# Reshaping a minibinder against a DUF3990 protein

The target was a DUF3990 domain-containing protein from the Bacillus cereus group: MKINLYHRASKEKAESIMKNGFRLPDESGRWGKGIYFATTDNWQISSFGDTVIKAVVDSSDILSRKYELIARDYDLDLEEPEGYTHMDEFVTRILRYKGIAIDYENNEYEDIEVCIYDTSVLLGIQILSCG

We began with this 94-residue minibinder: MRLSPRMRAIIRRAGSPVDERTVRDYALTIRRVARRAIRNGETPEEAGRELISVLERYAAGAPPDGARDIRAFIAFLEDHGEEFMDAAMAEERQ

This is the structural model for those sequences.
């Protein structure tokens, strides 16, 4: 099943992404080194910019988990930063998925946070106008 | 995690399919279980069973090729888990 993904960036960064593709970051975010998306385009965060990029991914490439269950299911110590910042290695090397989708439940935007660790799974990349 | 000479010897005796690369891929998981075992006063045998239990949960959530590889590591731990975790816990105490 195909899932729509939305990413906010500055106009300059979005243009670079369209020309060069997404580039995996050197620094880990909350769920590891990857590109962060939401499943809706009503994401409140604008610190990354006002330009919205849409992509598509197959859900079979993505590990999907509810936030409250992830520590239990994968034996993570949520008080240790190592448990979060190496999630990319765990998901890709051990579980053999290409990204992770975290359902925070009761989040005010009714979206799921998705971190993609392998940019080759991103299809149909296009800029949407802000707004 | 660095592989001690003792860990390397255990891996070598077990033979394929588990090798040093396998152990490095699971390094964070092994360290987490070892630290918890030390904190809780668990024996190496109990730590080995706990690591197997964690890996069973990983395998349940993985696609077939991932699950197969995880189960290969479980099989190694069923044969060598007490000795392996004794070595891993010794490294964590350092």
């Amino acid at each position: 099943m195909k899932i729509n993904l939305y990413h906010r960036a500055s106009k300059e960064k979005a243009e670079s992404i369209m020309k060069n593709g997404f580039r995996l970051p050197d620094e880990s975010g909350r769920w590891g080194k990857g590109i962060y998306f939401a499943t809706t385009d009503n994401w409140q965060i604008s610190s990354f910019g006002d330009t919205v990029i849409k992509a598509v991914v197959d859900s079979s490439d993505i590990l999907s988990r509810k936030y409250e269950l992830i520590a239990r299911d994968y034996d993570l110590d949520l008080e240790e930063p190592e448990g979060y910042t190496h999630m990319d290695e765990f998901v890709t090397r051990i579980l053999r998925y290409k990204g992770i989708a975290i359902d925070y439940e009761n989040n005010e935007y009714e979206d799921i946070e998705v971190c993609i660790y392998d940019t080759s799974v991103l299809l149909g990349i296009q800029i949407l106008s802000c707004g | 995690m660095r592989l001690s000479p003792r860990m390397r010897a255990i891996i070598r005796r077990a033979g394929s399919p588990v090798d040093e690369r396998t152990v490095r891929d699971y390094a964070l998981t092994i360290r987490r279980v070892a630290r918890r075992a030390i904190r809780n006063g668990e024996t190496p045998e109990e730590a080995g069973r706990e690591l197997i239990s964690v890996l069973e949960r990983y395998a349940a959530g993985a696609p077939p090729d991932g699950a197969r590889d995880i189960r290969a590591f479980i099989a190694f731990l069923e044969d060598h888990g007490e000795e392996f975790m004794d070595a891993a816990m010794a490294e964590e105490r350092q």

The site centred on the target's Y74, F90, I94 and L95, a largely hydrophobic patch bordered by acidic D75, basic R96 and aromatic Y97. The binder met it with helices 2, 3 and 4 and the loop between the last two. Every structure, and every verdict on whether binding rose, fell or held steady, was computed rather than measured.

## Around the binder's loop

We start with three swaps: A to V at position 14, L to V at position 28 and G to R at position 61. A14 had no lasting target contact, L28 rested on target H86, and G61's backbone hydrogen-bonded to target Y97. This variant was predicted to bind worse, so the starting sequence remained the working design. Those contacts survived, but R61 lay against target Y74 and R65, where like charges may have repelled.

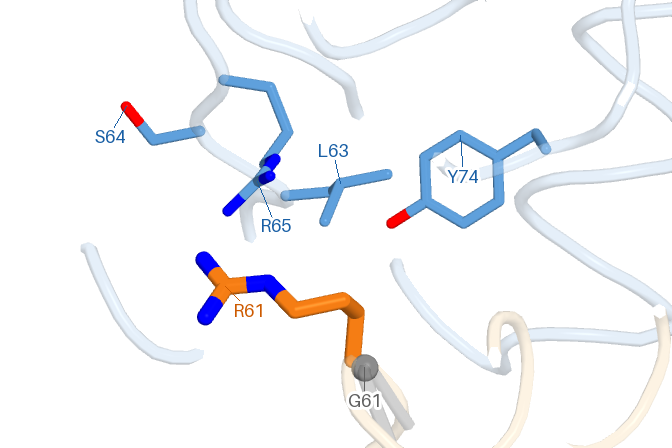
G to R at position 61, with the old residue gray, the new one orange, and target L63, S64, R65 and Y74 blue. The close-ups each come from a single predicted structure, whose polar contacts are dashed; the description keeps to bonds found in a majority of the models.

Next came R to K at position 36, which had a salt bridge to target D75, with G to R at position 61. The predicted outcome was a steep decline. No reliable binding arrangement emerged, so contacts could not explain it.

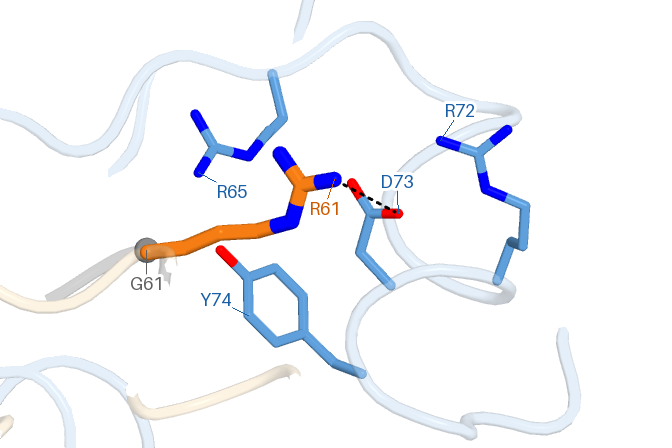
G to R at position 61, near target R65, R72, D73 and Y74.

Another variant combined R to H at position 32, A to Y at position 62 and P to F at position 63. R32 had hydrogen-bonded to target D75's backbone, while the loop pair touched target L95, R96 and Y97. The modelled hold was far looser than the working design's. Its placement was uncertain, though two new rings may have crowded the loop.

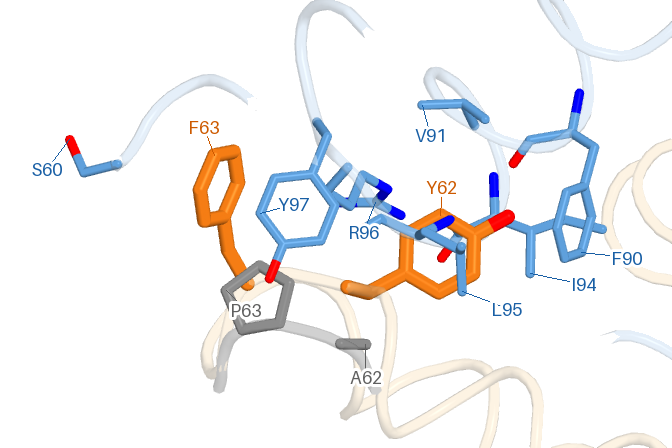
A to Y at position 62 and P to F at position 63, overlaid on the earlier pose beside target L95, R96 and Y97.

Y to T at position 58 came with G to W at position 66. Y58 had leaned on target Y74 and F90 and hydrogen-bonded to Y74's backbone; G66 grazed target I94 and R96. These swaps made predicted binding far worse. No dependable complex formed in the model, and either the lost ring or the added bulk could have been responsible.

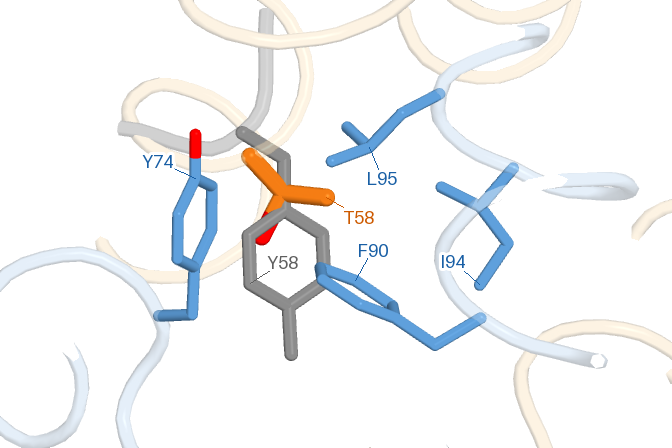
Y to T at position 58, overlaid on the earlier pose beside target Y74 and F90.

Then came G to D at position 61, the backbone partner of target Y97, and I to K at position 70, which rested on target I94. This variant was predicted to bind far worse and could not be placed reliably. Putting a charge against I94 was plausibly costly, as was losing the glycine.

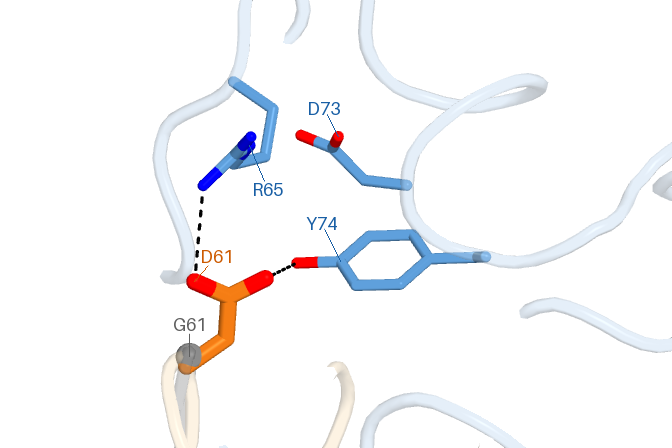
G to D at position 61, near target R65, D73 and Y74.

G to R at position 61 returned, alongside N to D at position 40 and D to E at position 86, both outside the interface. Computed binding declined. R61 formed a salt bridge with target D73 but sat near target R65 and R72, whose positive charges may have outweighed it.

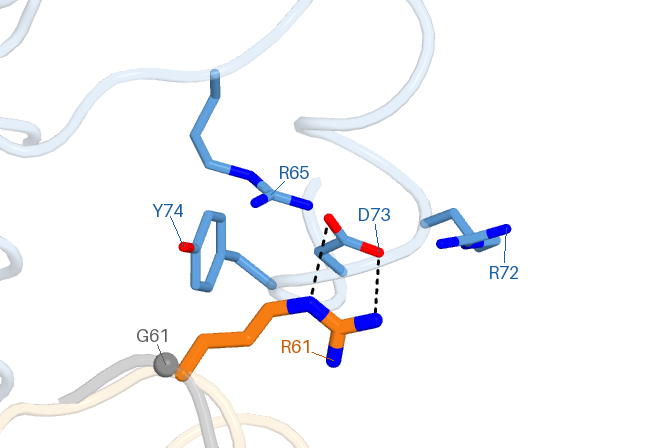
G to R at position 61, with target R65, R72, D73 and Y74.

G to Q at position 66 altered only the glycine that skimmed target I94 and R96. The binder was predicted to hold far more loosely than the working design. Its position was unresolved, but this lone swap suggested that helix 4 had little room for a side chain here.

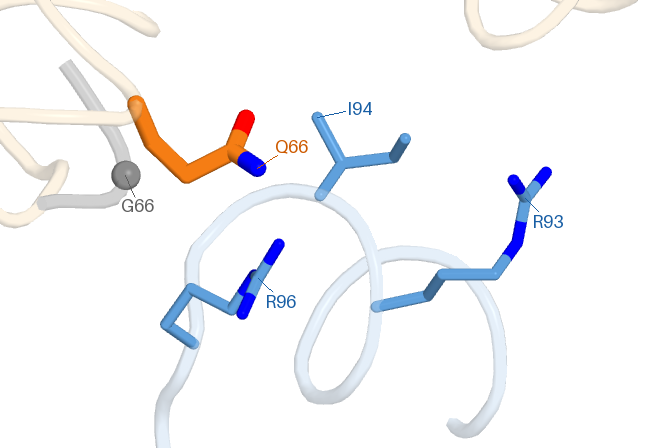
G to Q at position 66, near target R93, I94 and R96.

## The hydrophobic patch and its surroundings

Y to H at position 26, which touched target I94, was paired with Y to F at position 58, over target Y74 and F90. The pair improved predicted binding and became the working design. H26 still met I94, and F58 lay against target Y74, D75 and F90, though its hydrogen bond was gone, as was binder R35's salt bridge to target E82. A plain ring may have suited this greasy surface, but either swap could have contributed.

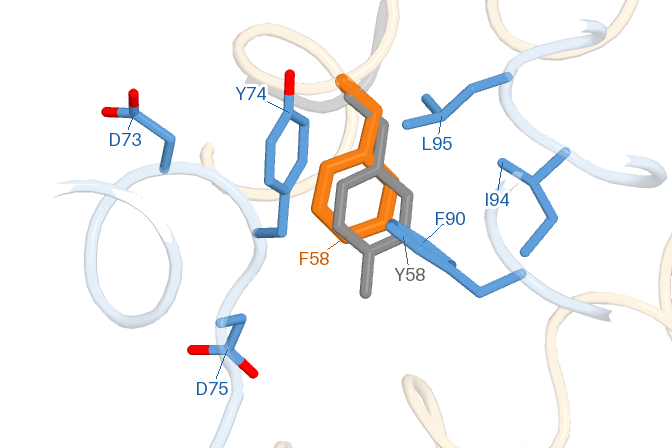
Y to F at position 58, among target Y74, D75 and F90.

I to Y at position 11 changed a helix 1 residue with no persistent target contact. This variant was predicted to bind about as well and was not kept. The tyrosine made no lasting contact either, which probably explained the indifference.

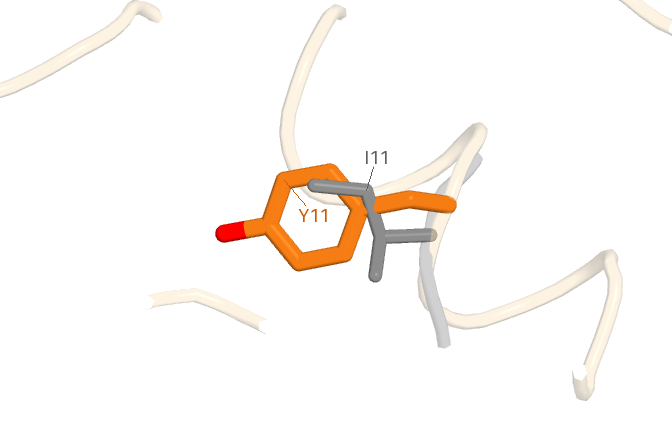
I to Y at position 11, with no target residue near enough to draw.

F to R at position 58 and G to R at position 61 replaced the ring on the patch and the glycine bonded to target Y97. Predicted binding fell sharply, leaving no trustworthy structure. Arginine likely suited neither the hydrophobic surface nor the neighbourhood of target R65.

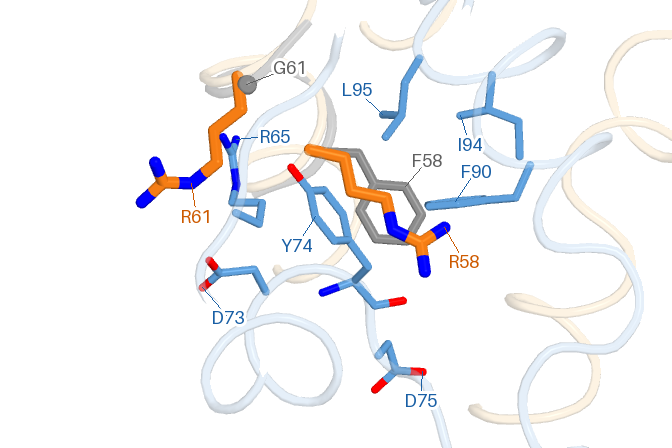
F to R at position 58 and G to R at position 61, overlaid on the earlier pose beside target R65, Y74 and F90.

Next were E to K at position 50, F to Y at position 58 and P to R at position 63. E50 had no regular partner, F58 covered the patch, and P63 touched target Y97. The modelled hold was tighter, and this became the working design. Y58 regained its hydrogen bond, while K50 stayed uninvolved. R63 lay along target R96 and Y97, hydrogen-bonded to target S60's backbone, and bonded backbone to backbone with target L95. Those loop contacts offered a plausible explanation, though no variant isolated them.

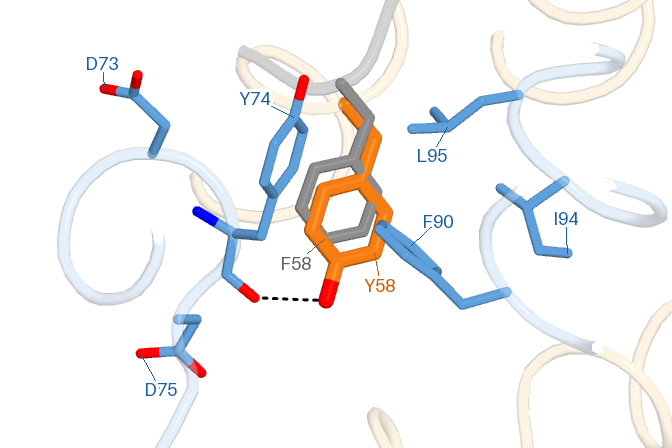
F to Y at position 58, among target Y74, D75 and F90.

V to K at position 33, which brushed target D75, came with Y to K at position 58, on the patch, and R to S at position 63, along target R96 and Y97. Together they made predicted binding far worse. K33 gained a salt bridge to D75, and S63 hydrogen-bonded to the target backbone, but binder R36 and D65 lost their bridges to target D75 and R96, respectively. Those losses, and lysine against target Y74 and F90, probably outweighed the gains.

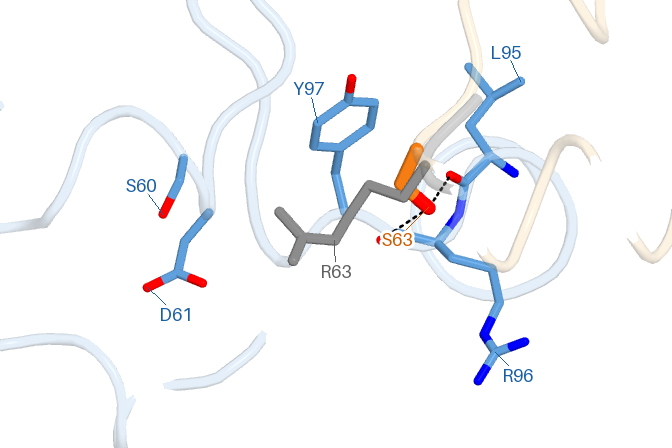
R to S at position 63, near target S60, L95, R96 and Y97.

## The R96 edge and the neighbouring rings

H to N at position 26 was combined with G to P at position 66. H26 had rested on target I94, while G66 lightly touched I94 and R96. This variant was predicted to bind far worse. N26 scarcely reached I94, P66 pressed on R96, and binder D65 and D69 lost their salt bridges to it. Proline may have disturbed how helix 4 met that arginine.

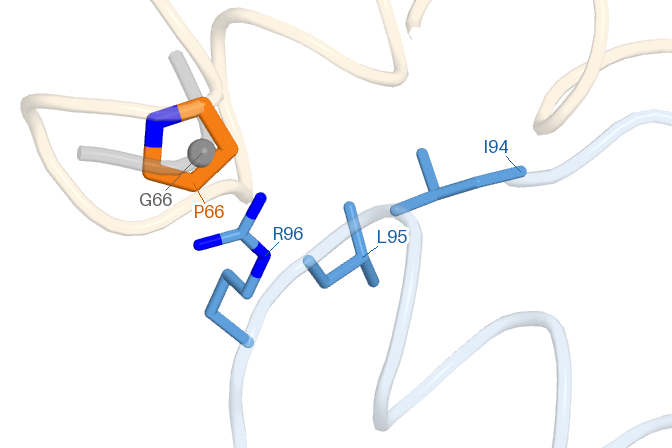
G to P at position 66, near target I94, L95 and R96.

Y to W at position 58, over target Y74 and F90, accompanied D to S at position 69, a salt-bridge partner of target R96. Computed binding was essentially unchanged, and the working design stayed. W58 lost the hydrogen bond but also reached target I94, while S69 hardly met R96. Both swaps may have been mild, or their effects may have cancelled.

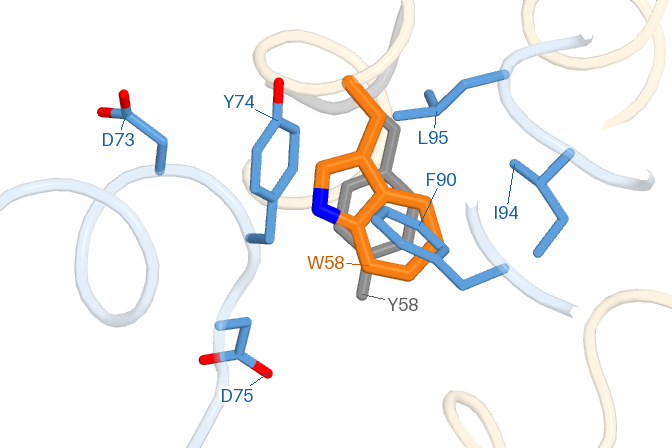
Y to W at position 58, among target Y74, F90 and I94.

Y to F at position 58, on its own, removed the hydroxyl from the residue bonded to target Y74's backbone. The binder was predicted to hold more tightly and became the working design. F58 kept its contacts with target Y74 and F90 without the hydrogen bond. Perhaps that bond had never repaid the cost of pulling a hydroxyl out of water.

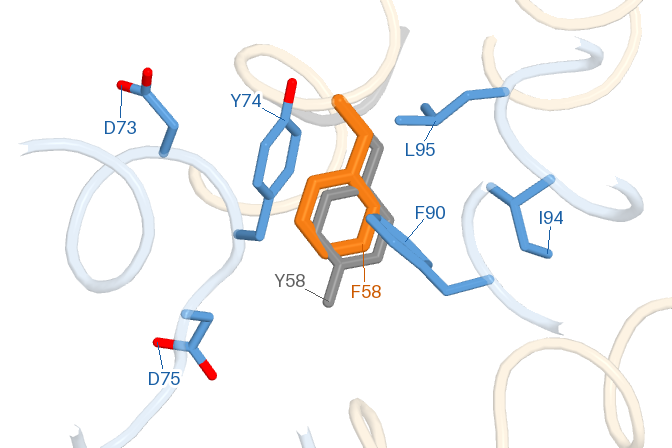
Y to F at position 58, beside target Y74, F90, I94 and L95.

## The rim, from H86 and D75 to R96

L to K at position 28 replaced the leucine resting on target H86. It made little predicted difference and was not carried forward. K28 only brushed target H86 and E89, suggesting that close packing here mattered little.

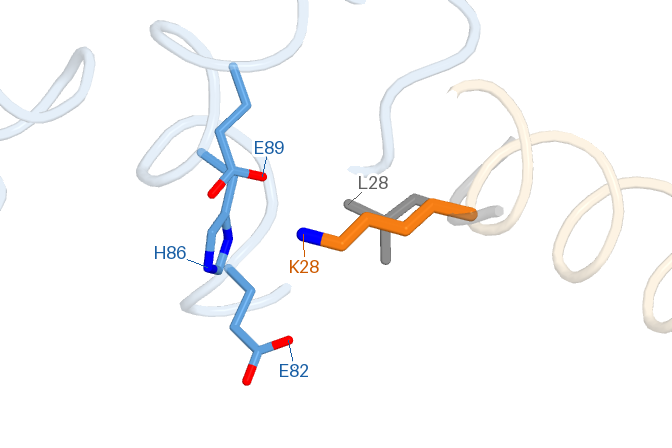
L to K at position 28, near target E82, H86 and E89.

L to Y at position 28, V to E at position 54 and F to L at position 58 changed residues touching target H86, D75 and the Y74–F90 pair, respectively. This variant was predicted to bind far worse. Y28 found new partners, including target L76 and E82, and L58 stayed on the patch, but E54 sat against negatively charged D75. Repulsion and the missing ring were both plausible causes.

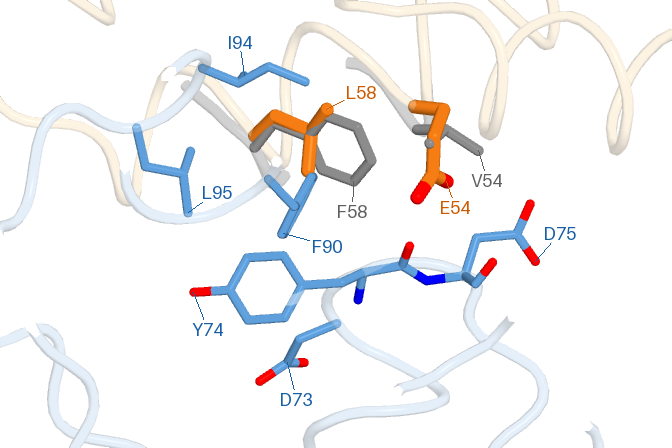
V to E at position 54 and F to L at position 58, near target Y74, D75 and F90.

R to L at position 36 and D to G at position 65 replaced salt-bridge partners of target D75 and R96, while I to M at position 70 changed a contact with target I94. Predicted binding dropped steeply. M70 still met I94, but both bridges vanished, along with binder R57's hydrogen bond to target R72's backbone. The polar losses probably mattered, though their shares could not be separated.

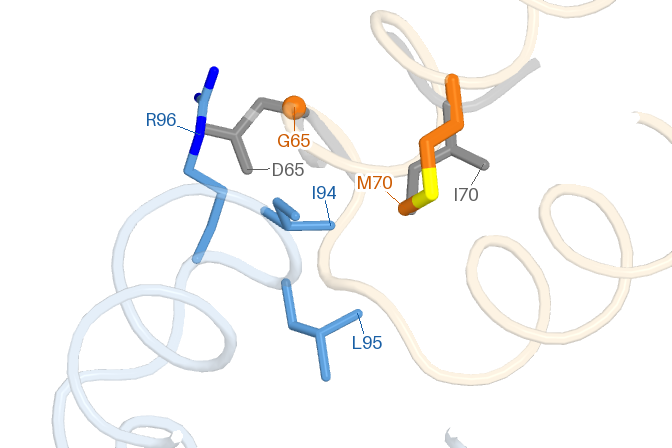
D to G at position 65 and I to M at position 70, near target I94, L95 and R96.

## What this target wants

The best design overall was: MRLSPRMRAIIRRAGSPVDERTVRDHALTIRRVARRAIRNGETPEEAGRKLISVLERFAAGARPDGARDIRAFIAFLEDHGEEFMDAAMAEERQ

It carried Y to H at position 26, E to K at position 50, Y to F at position 58 and P to R at position 63. It was predicted to bind far better than the start, with a confidently modelled interface in which binder R63 also formed a salt bridge with target D61.

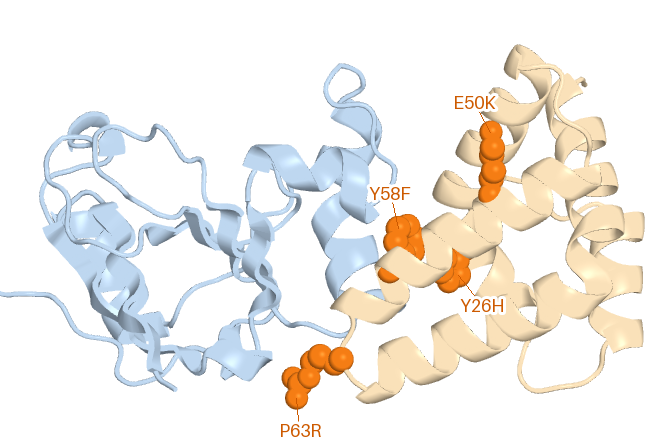
The final complex, with the target pale blue, the binder pale orange and the changed side chains as orange spheres.

The predictions favored an aromatic ring at binder position 58 against target Y74 and F90, with phenylalanine beating tyrosine in a direct comparison. Binder H26, A62 and I70 covered target I94 and L95. Around that centre, they favored complementary charges: R36 at target D75, R63 at target D61, and D65 at target R96, with D69 possibly more dispensable. That evidence came from combined swaps and was less certain.

They also favored keeping glycine at binder positions 61 and 66, since every variant replacing either fared worse, whereas positions 11 and 28 each tolerated a swap. The features to avoid, judging by the variants predicted to bind poorly, were non-aromatic residues at position 58, charge on the hydrophobic patch, large rings in the loop, and like charges facing target R65 or D75.